# Reading a nanobody interface with a bacterial macro domain protein

The target is a bacterial macro domain-containing protein, possibly represented here by just one domain.

Target sequence: MERHTKIFVFGSNLAGRHGKGAALFARQYHGAINGKGEGFQGASYAIPTKNQKLESLPLEQIKEAANRFKAFAATHPEMLFQVTPIGCGLAGYVPVEIAPMFEGCPDNCELPDEFRKVLERQAFF

The starting design is a nanobody (VHH) of 118 residues: EVQLVESGGGLVQPGGSLRLSCAASDYTISISAMGWYRQAPGKGREFVAAIYSDGSTYYADSVKGRFTISRDNSKNTVYLQMNSLRAEDTAVYYCAATTRRNLSKLYWGQGTQVTVSS

This is the structural model for those sequences.
Amino acid sequence: MERHTKIFVFGSNLAGRHGKGAALFARQYHGAINGKGEGFQGASYAIPTKNQKLESLPLEQIKEAANRFKAFAATHPEMLFQVTPIGCGLAGYVPVEIAPMFEGCPDNCELPDEFRKVLERQAFF
Amino acid sequence: EVQLVESGGGLVQPGGSLRLSCAASDYTISISAMGWYRQAPGKGREFVAAIYSDGSTYYADSVKGRFTISRDNSKNTVYLQMNSLRAEDTAVYYCAATTRRNLSKLYWGQGTQVTVSS
């Protein structure tokens, strides 16, 4: 099966206010839907990293959302998911905190360089 | 299942050179980072060198300047050029790799013996 749909995966807030950063880019160019804070929307997928008040979510909640994303990606092999460094912009986390959540991601997910580097180096160190 | 096949080991005199190779035999598996470990008799397995998917490399202090790691991505093959070999380099050398799906898990080859002796 040849992949023919590219999906922009971005960090969001639970209110779906796509007003800055990657969320604004997703709304402007990838069909992200104002008011929808999580999941597949247009040619994009939202992984919440901030609450309705734009405060950073605990890492455990982000991990749970990342797991829902991985499950979605696994059941949609016709899509190519282009993952951004979610949680590492306005939410204020660093790649070493977030990248492990994406271990075991389906083959149709392209991880950002920042996450790939963390995961590879952890294997050797 | 990832299968790694090492070659190039052997007996060499001190000061000599060897080139180790390791190829991943399953072309359907996307290899990410690759590297080498070694285990001398009676000792634990120790890191030697790694080459990451972005082409960057890292070496153990004991081999810097003498060993060079490189890769040929078109063949899923990693190389270890070992120069200025010493008796303490005698070990079984193991190829290690991560995959695109398991970026942080090492898969291991069976090892190839390198013996440095007069």

Nobody made or assayed these binders, and all the structures and binding effects described here are computed. Residues are numbered sequentially along each chain, without an antibody numbering scheme.

The nanobody sits against the target's C-terminal helix and nearby loops. Its A33, A50, L106 and framework residues Y37 and F47 surround target F124, while F47 and Y58 lie against target F125. Binder S32 and S53 hydrogen-bond to target E120, D54 forms a salt bridge with target K117, and S56 hydrogen-bonds to target R121. In CDR3, R101 makes a backbone hydrogen bond with target G104, L103 rests on target R116 and L119, and S104 hydrogen-bonds to target E103.

Each mutant is built on and compared with the current lead, the best design up to that point. Every change is in the binder.

## Y to F at position 52 and R to Q at position 100

Changing Y to F at position 52 in CDR2 and R to Q at position 100 in CDR3 is predicted to improve binding. Y52 lies against target E120 and R121. Without the hydroxyl, F52 keeps those neighbors and also meets the target's aromatic F124 and F125. R100 only grazes target E110, whereas the neutral Q100 hydrogen-bonds to target R116, as binder S32 now does too. Either change could be responsible, and both go forward in the new lead.

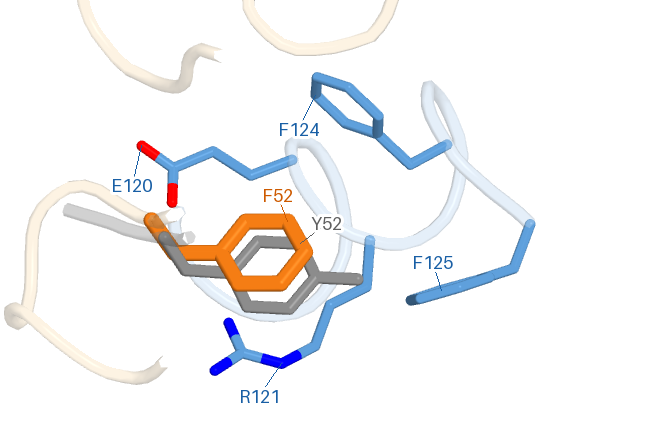
Y to F at position 52 beside target E120, R121, F124 and F125, with the old side chain gray, the new one orange and target residues blue. In every panel, a dashed line is a polar contact in that particular model; the description keeps to bonds found in a majority of the models.

## I to S at position 29

With I to S at position 29 in CDR1, predicted binding is essentially unchanged. I29 has no lasting contact with the target, while S29 hydrogen-bonds to target D107. A bond to a loop carboxylate may do little more than replace bonds to water. The current lead keeps I29.

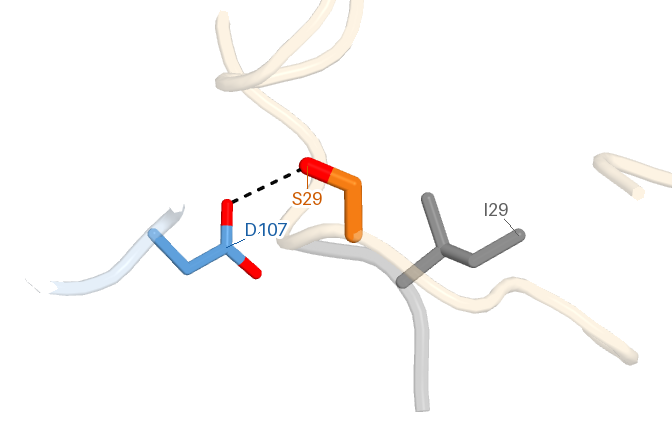
I to S at position 29, shown with target D107.

## A to S at position 50

The change of A to S at position 50 in CDR2 is predicted to be tolerated, with no clear benefit. Both side chains touch target F124, so there appears to be room for a hydroxyl, although it finds no hydrogen-bond partner on the target. A50 stays.

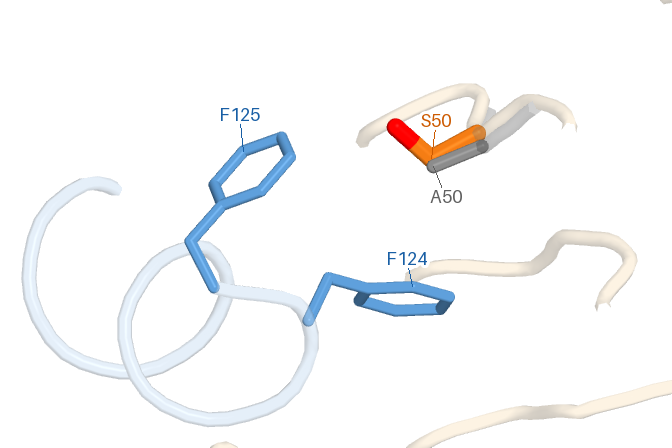
A to S at position 50, shown with target F124 and F125.

## D to E at position 54 and L to H at position 106

Combining D to E at position 54 in CDR2 with L to H at position 106 in CDR3 gives a predicted loss. In the current lead, D54 pairs with target R121. The longer E54 keeps that salt bridge and touches target K117, but brings its negative charge near target E120. H106 hydrogen-bonds to the backbone of target A123 while giving up leucine's contact with target F124. Repulsion and lost hydrophobic packing are both plausible causes, and neither change is kept.

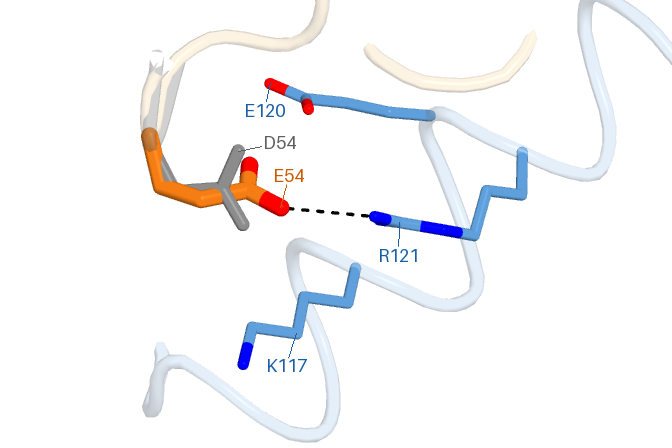
D to E at position 54, shown with target K117, E120 and R121.

## L to N at position 103

The change of L to N at position 103 in CDR3 is predicted to impair binding. Asparagine still touches target R116 and L119, but a short polar amide is probably a poorer partner for their hydrocarbon portions. Nearby hydrogen bonds also disappear: those from binder S32 and Q100 to target R116, and from binder S104 to target E103. The current lead retains L103.

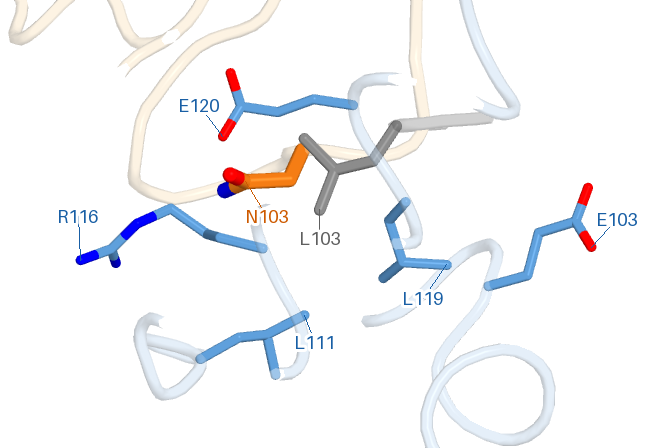
L to N at position 103, shown with target E103, L111, R116, L119 and E120.

## N to F at position 102

A predicted gain follows from N to F at position 102 in CDR3. N102 makes no persistent contact, whereas the ring of F102 lies against target G104, where the absence of a side chain leaves the backbone accessible. Binder R101 trades a salt bridge with target D107, present in the current lead, for an additional hydrogen bond to the target G104 backbone. A closer fit to this loop may explain the result. F102 is carried forward.

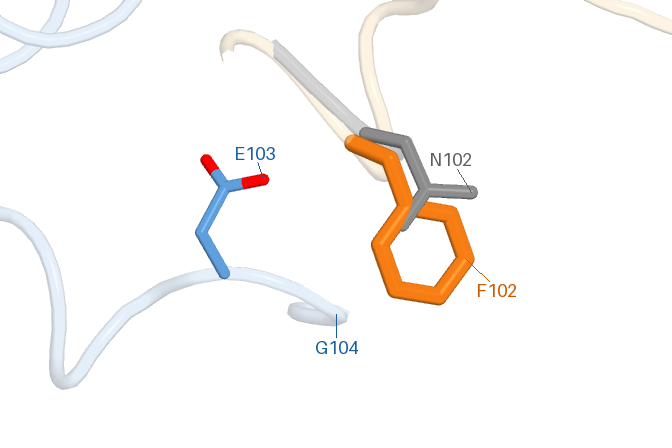
N to F at position 102, shown with target E103 and G104.

## F to S at position 102 and S to N at position 104

The mutant with F to S at position 102 and S to N at position 104, both in CDR3, is predicted to bind less well. S102 loses the packing against target G104 and only brushes target E103. N104 keeps the backbone hydrogen bond to target E103 and the contact with target L119, but lacks serine's side-chain bond to that glutamate. Both changes seem to loosen the hold on the same loop, and their shares cannot be separated. The current lead stands.

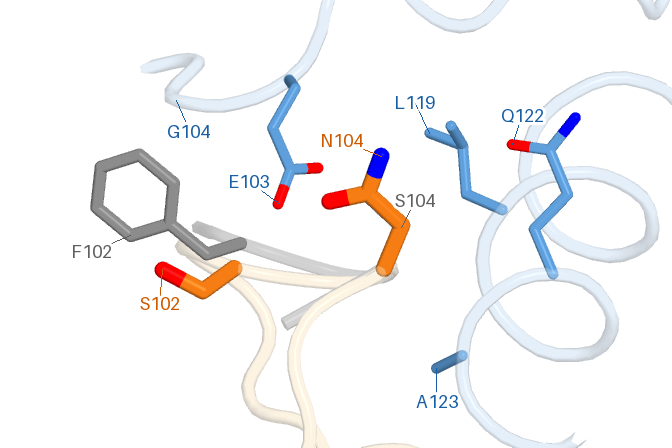
S to N at position 104 and F to S at position 102, shown with target E103, G104, L119, Q122 and A123.

## S to L at position 56 and S to D at position 104

Together, S to L at position 56 in CDR2 and S to D at position 104 are predicted to be damaging. L56 cannot reproduce serine's hydrogen bond to target R121 and scarcely contacts it. D104 loses the hydrogen bonds to target E103 and sets one carboxylate beside another. Binder R101 also loses its bonds to target G104, and S32 its bond to target R116. Repulsion may be displacing CDR3, though the change at 56 could contribute to the loss. Both serines remain.

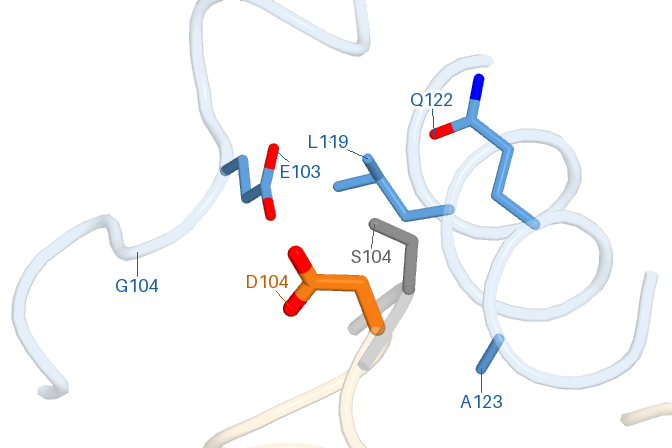
S to D at position 104, shown with target E103, G104, L119, Q122 and A123.

## L to R at position 103

The change of L to R at position 103 is predicted to be advantageous. Arginine preserves leucine's packing on target R116 and L119 and the backbone hydrogen bond to target E103, while its charged tip forms a salt bridge with target E120. That pairing apparently outweighs the nearby positive charge of target R116. Elsewhere, binder D54 and S56 switch from target R121 to K117, and S32 loses its bond to target R116. This mutant becomes the current lead.

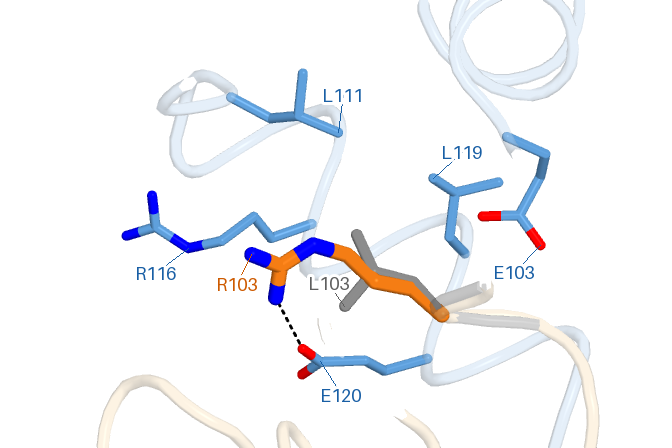
L to R at position 103, shown with target E103, L111, R116, L119 and E120.

## R to F at position 103

A large predicted loss comes with R to F at position 103. The ring touches target L111, R116, L119 and E120, but cannot form a salt bridge. Binder D54 and S56 also lose their bonds to target K117. Broader packing does not appear to compensate for the missing charge, and a rigid ring may fit poorly here. R103 stays.

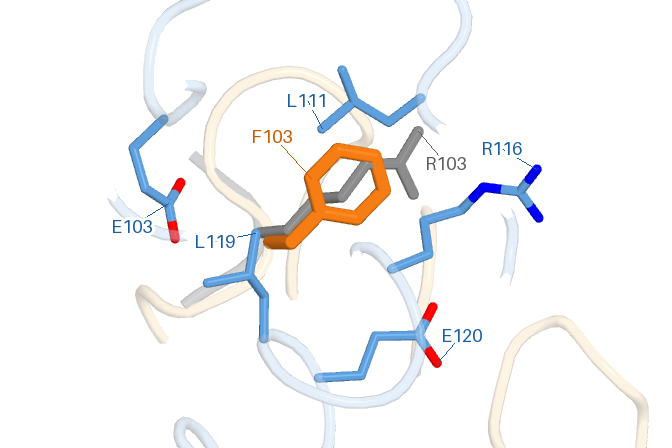
R to F at position 103, shown with target E103, L111, R116, L119 and E120.

## S to M at position 104

Changing S to M at position 104 is predicted to impair binding. Methionine spreads across target P100, E103, L119 and Q122 and keeps the backbone hydrogen bond, but the side-chain bond to target E103 is gone. Binder S56 also lets go of target K117. This single change suggests that the small hydroxyl matters, in keeping with the N104 and D104 mutants, which lacked the same bond. S104 is retained.

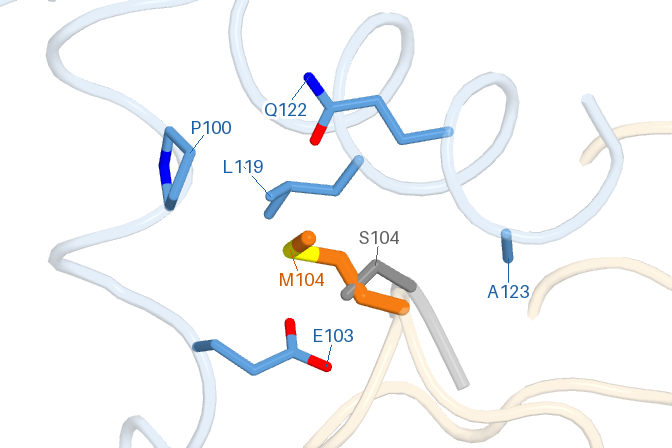
S to M at position 104, shown with target P100, E103, L119, Q122 and A123.

## R to H at position 103

For R to H at position 103, the prediction is a loss. Histidine packs against target L111, R116 and L119, but it is shorter than arginine and mostly uncharged at neutral pH. The salt bridge to target E120 disappears, along with the bonds from binder D54 and S56 to target K117. The contacts do not explain why the predicted cost is smaller than with phenylalanine. The current lead keeps R103.

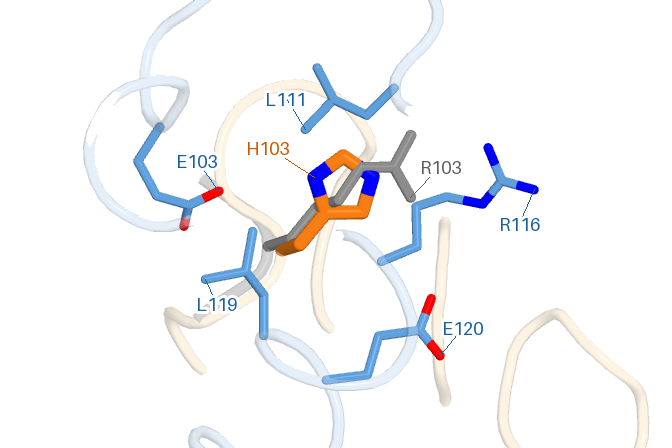
R to H at position 103, shown with target E103, L111, R116, L119 and E120.

## A to N at position 33 and R to L at position 103

Pairing A to N at position 33 in CDR1 with R to L at position 103 is predicted to impair binding severely. L103 gives up the salt bridge to target E120, and N33 touches target F124 but no longer E120. Binder T98 gains contact with target F124, yet F47 loses it, S32 loses its bond to target E120, and F52 leaves target R121. Leucine has already fared less well than arginine, and the larger residue at 33 may add crowding. Neither change goes forward.

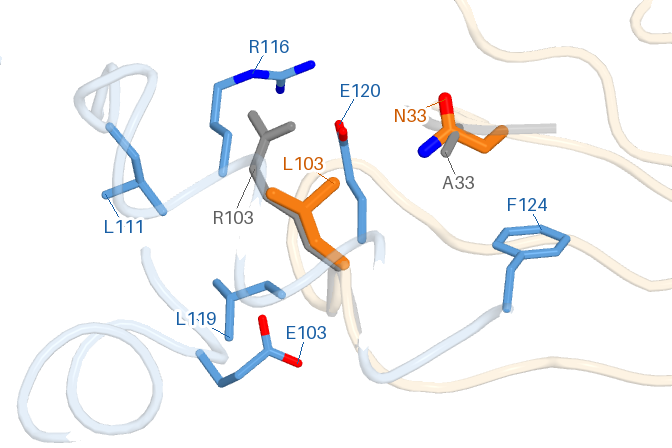
R to L at position 103 and A to N at position 33, shown with target E103, L111, R116, L119, E120 and F124.

## A to T at position 33

On its own, A to T at position 33 is predicted to be damaging. Like asparagine, threonine keeps contact with target F124 and loses it with target E120. Although binder R103 gains packing on target E120, F52 comes away from target F124, and D54 and S56 lose their bonds to target K117. Both mutants at this position suggest a space suited to a methyl group. A33 remains.

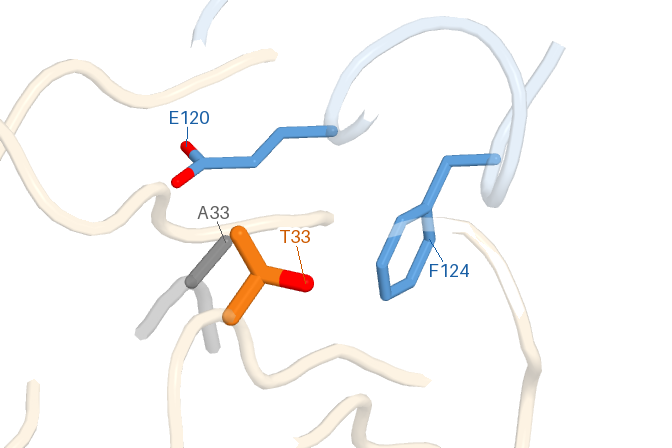
A to T at position 33, shown with target E120 and F124.

## R to L at position 101

The change of R to L at position 101 in CDR3 brings a large predicted loss. Leucine keeps the packing and the backbone-to-backbone hydrogen bond with target G104, but cannot donate arginine's side-chain bond to that residue's backbone. Binder D54 and S56 again lose their bonds to target K117. The arginine probably helps anchor CDR3, although these contacts alone do not account for the size of the effect. R101 is kept.

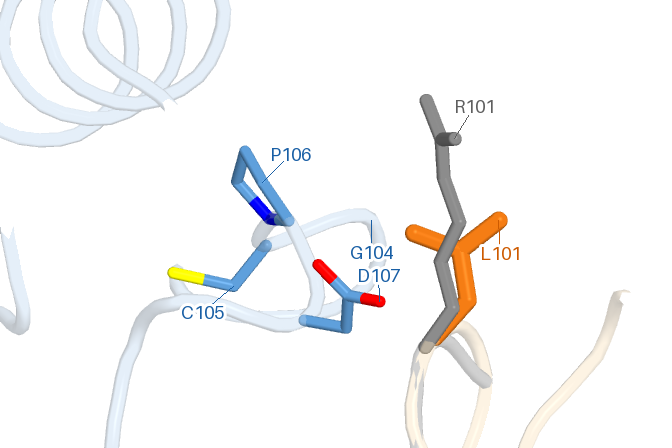
R to L at position 101, shown with target G104, C105, P106 and D107.

## The resulting design

The best design carries Y to F at position 52, R to Q at position 100, N to F at position 102 and L to R at position 103. It is predicted to bind far better than the starting design, and its interface is modelled with confidence.

Final sequence: EVQLVESGGGLVQPGGSLRLSCAASDYTISISAMGWYRQAPGKGREFVAAIFSDGSTYYADSVKGRFTISRDNSKNTVYLQMNSLRAEDTAVYYCAATTQRFRSKLYWGQGTQVTVSS

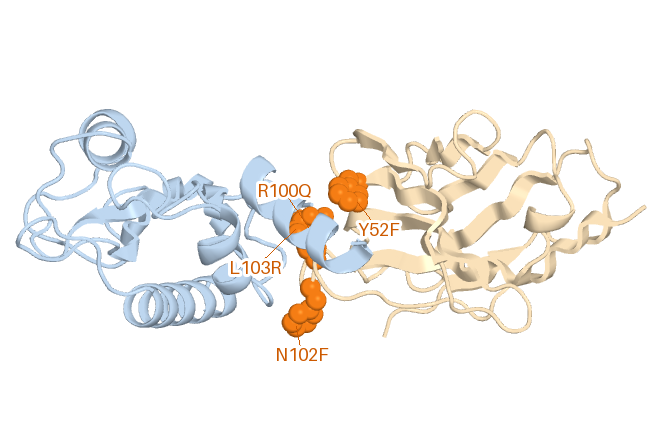
The whole final complex, with the target pale blue, the binder pale orange and the side chains that differ from the start as orange spheres.

## What this target wants from a binder

Around target F124 and F125, the predictions favor a close hydrophobic and aromatic surface, supplied by binder A33, Y37, F47, A50, F52, Y58 and L106. Position 33 does best as alanine, while position 50 also accepts serine. F52 and Q100 are supported only as a pair, and Q100 has no steady target contact in the final model.

Along the helix, the predictions favor polar partners for the charged residues. Binder S32 and S53 hydrogen-bond to target E120, and D54 and S56 engage target K117. Position 103 does best with the long, positive arginine, which lies over target R116 and L119 and reaches E120.

At the loop containing target E103 and G104, the favored binder residues are arginine at 101 to bond to the backbone, phenylalanine at 102 to cover the glycine, and serine at 104 to bond to the glutamate.

The predictions argue against enlarging position 33, putting asparagine or a ring at 103, and trading the polar bonds at 101 or 104 for hydrophobic bulk. Acidic side chains close to target E103 or E120 also look unfavorable, though that evidence comes only from double mutants.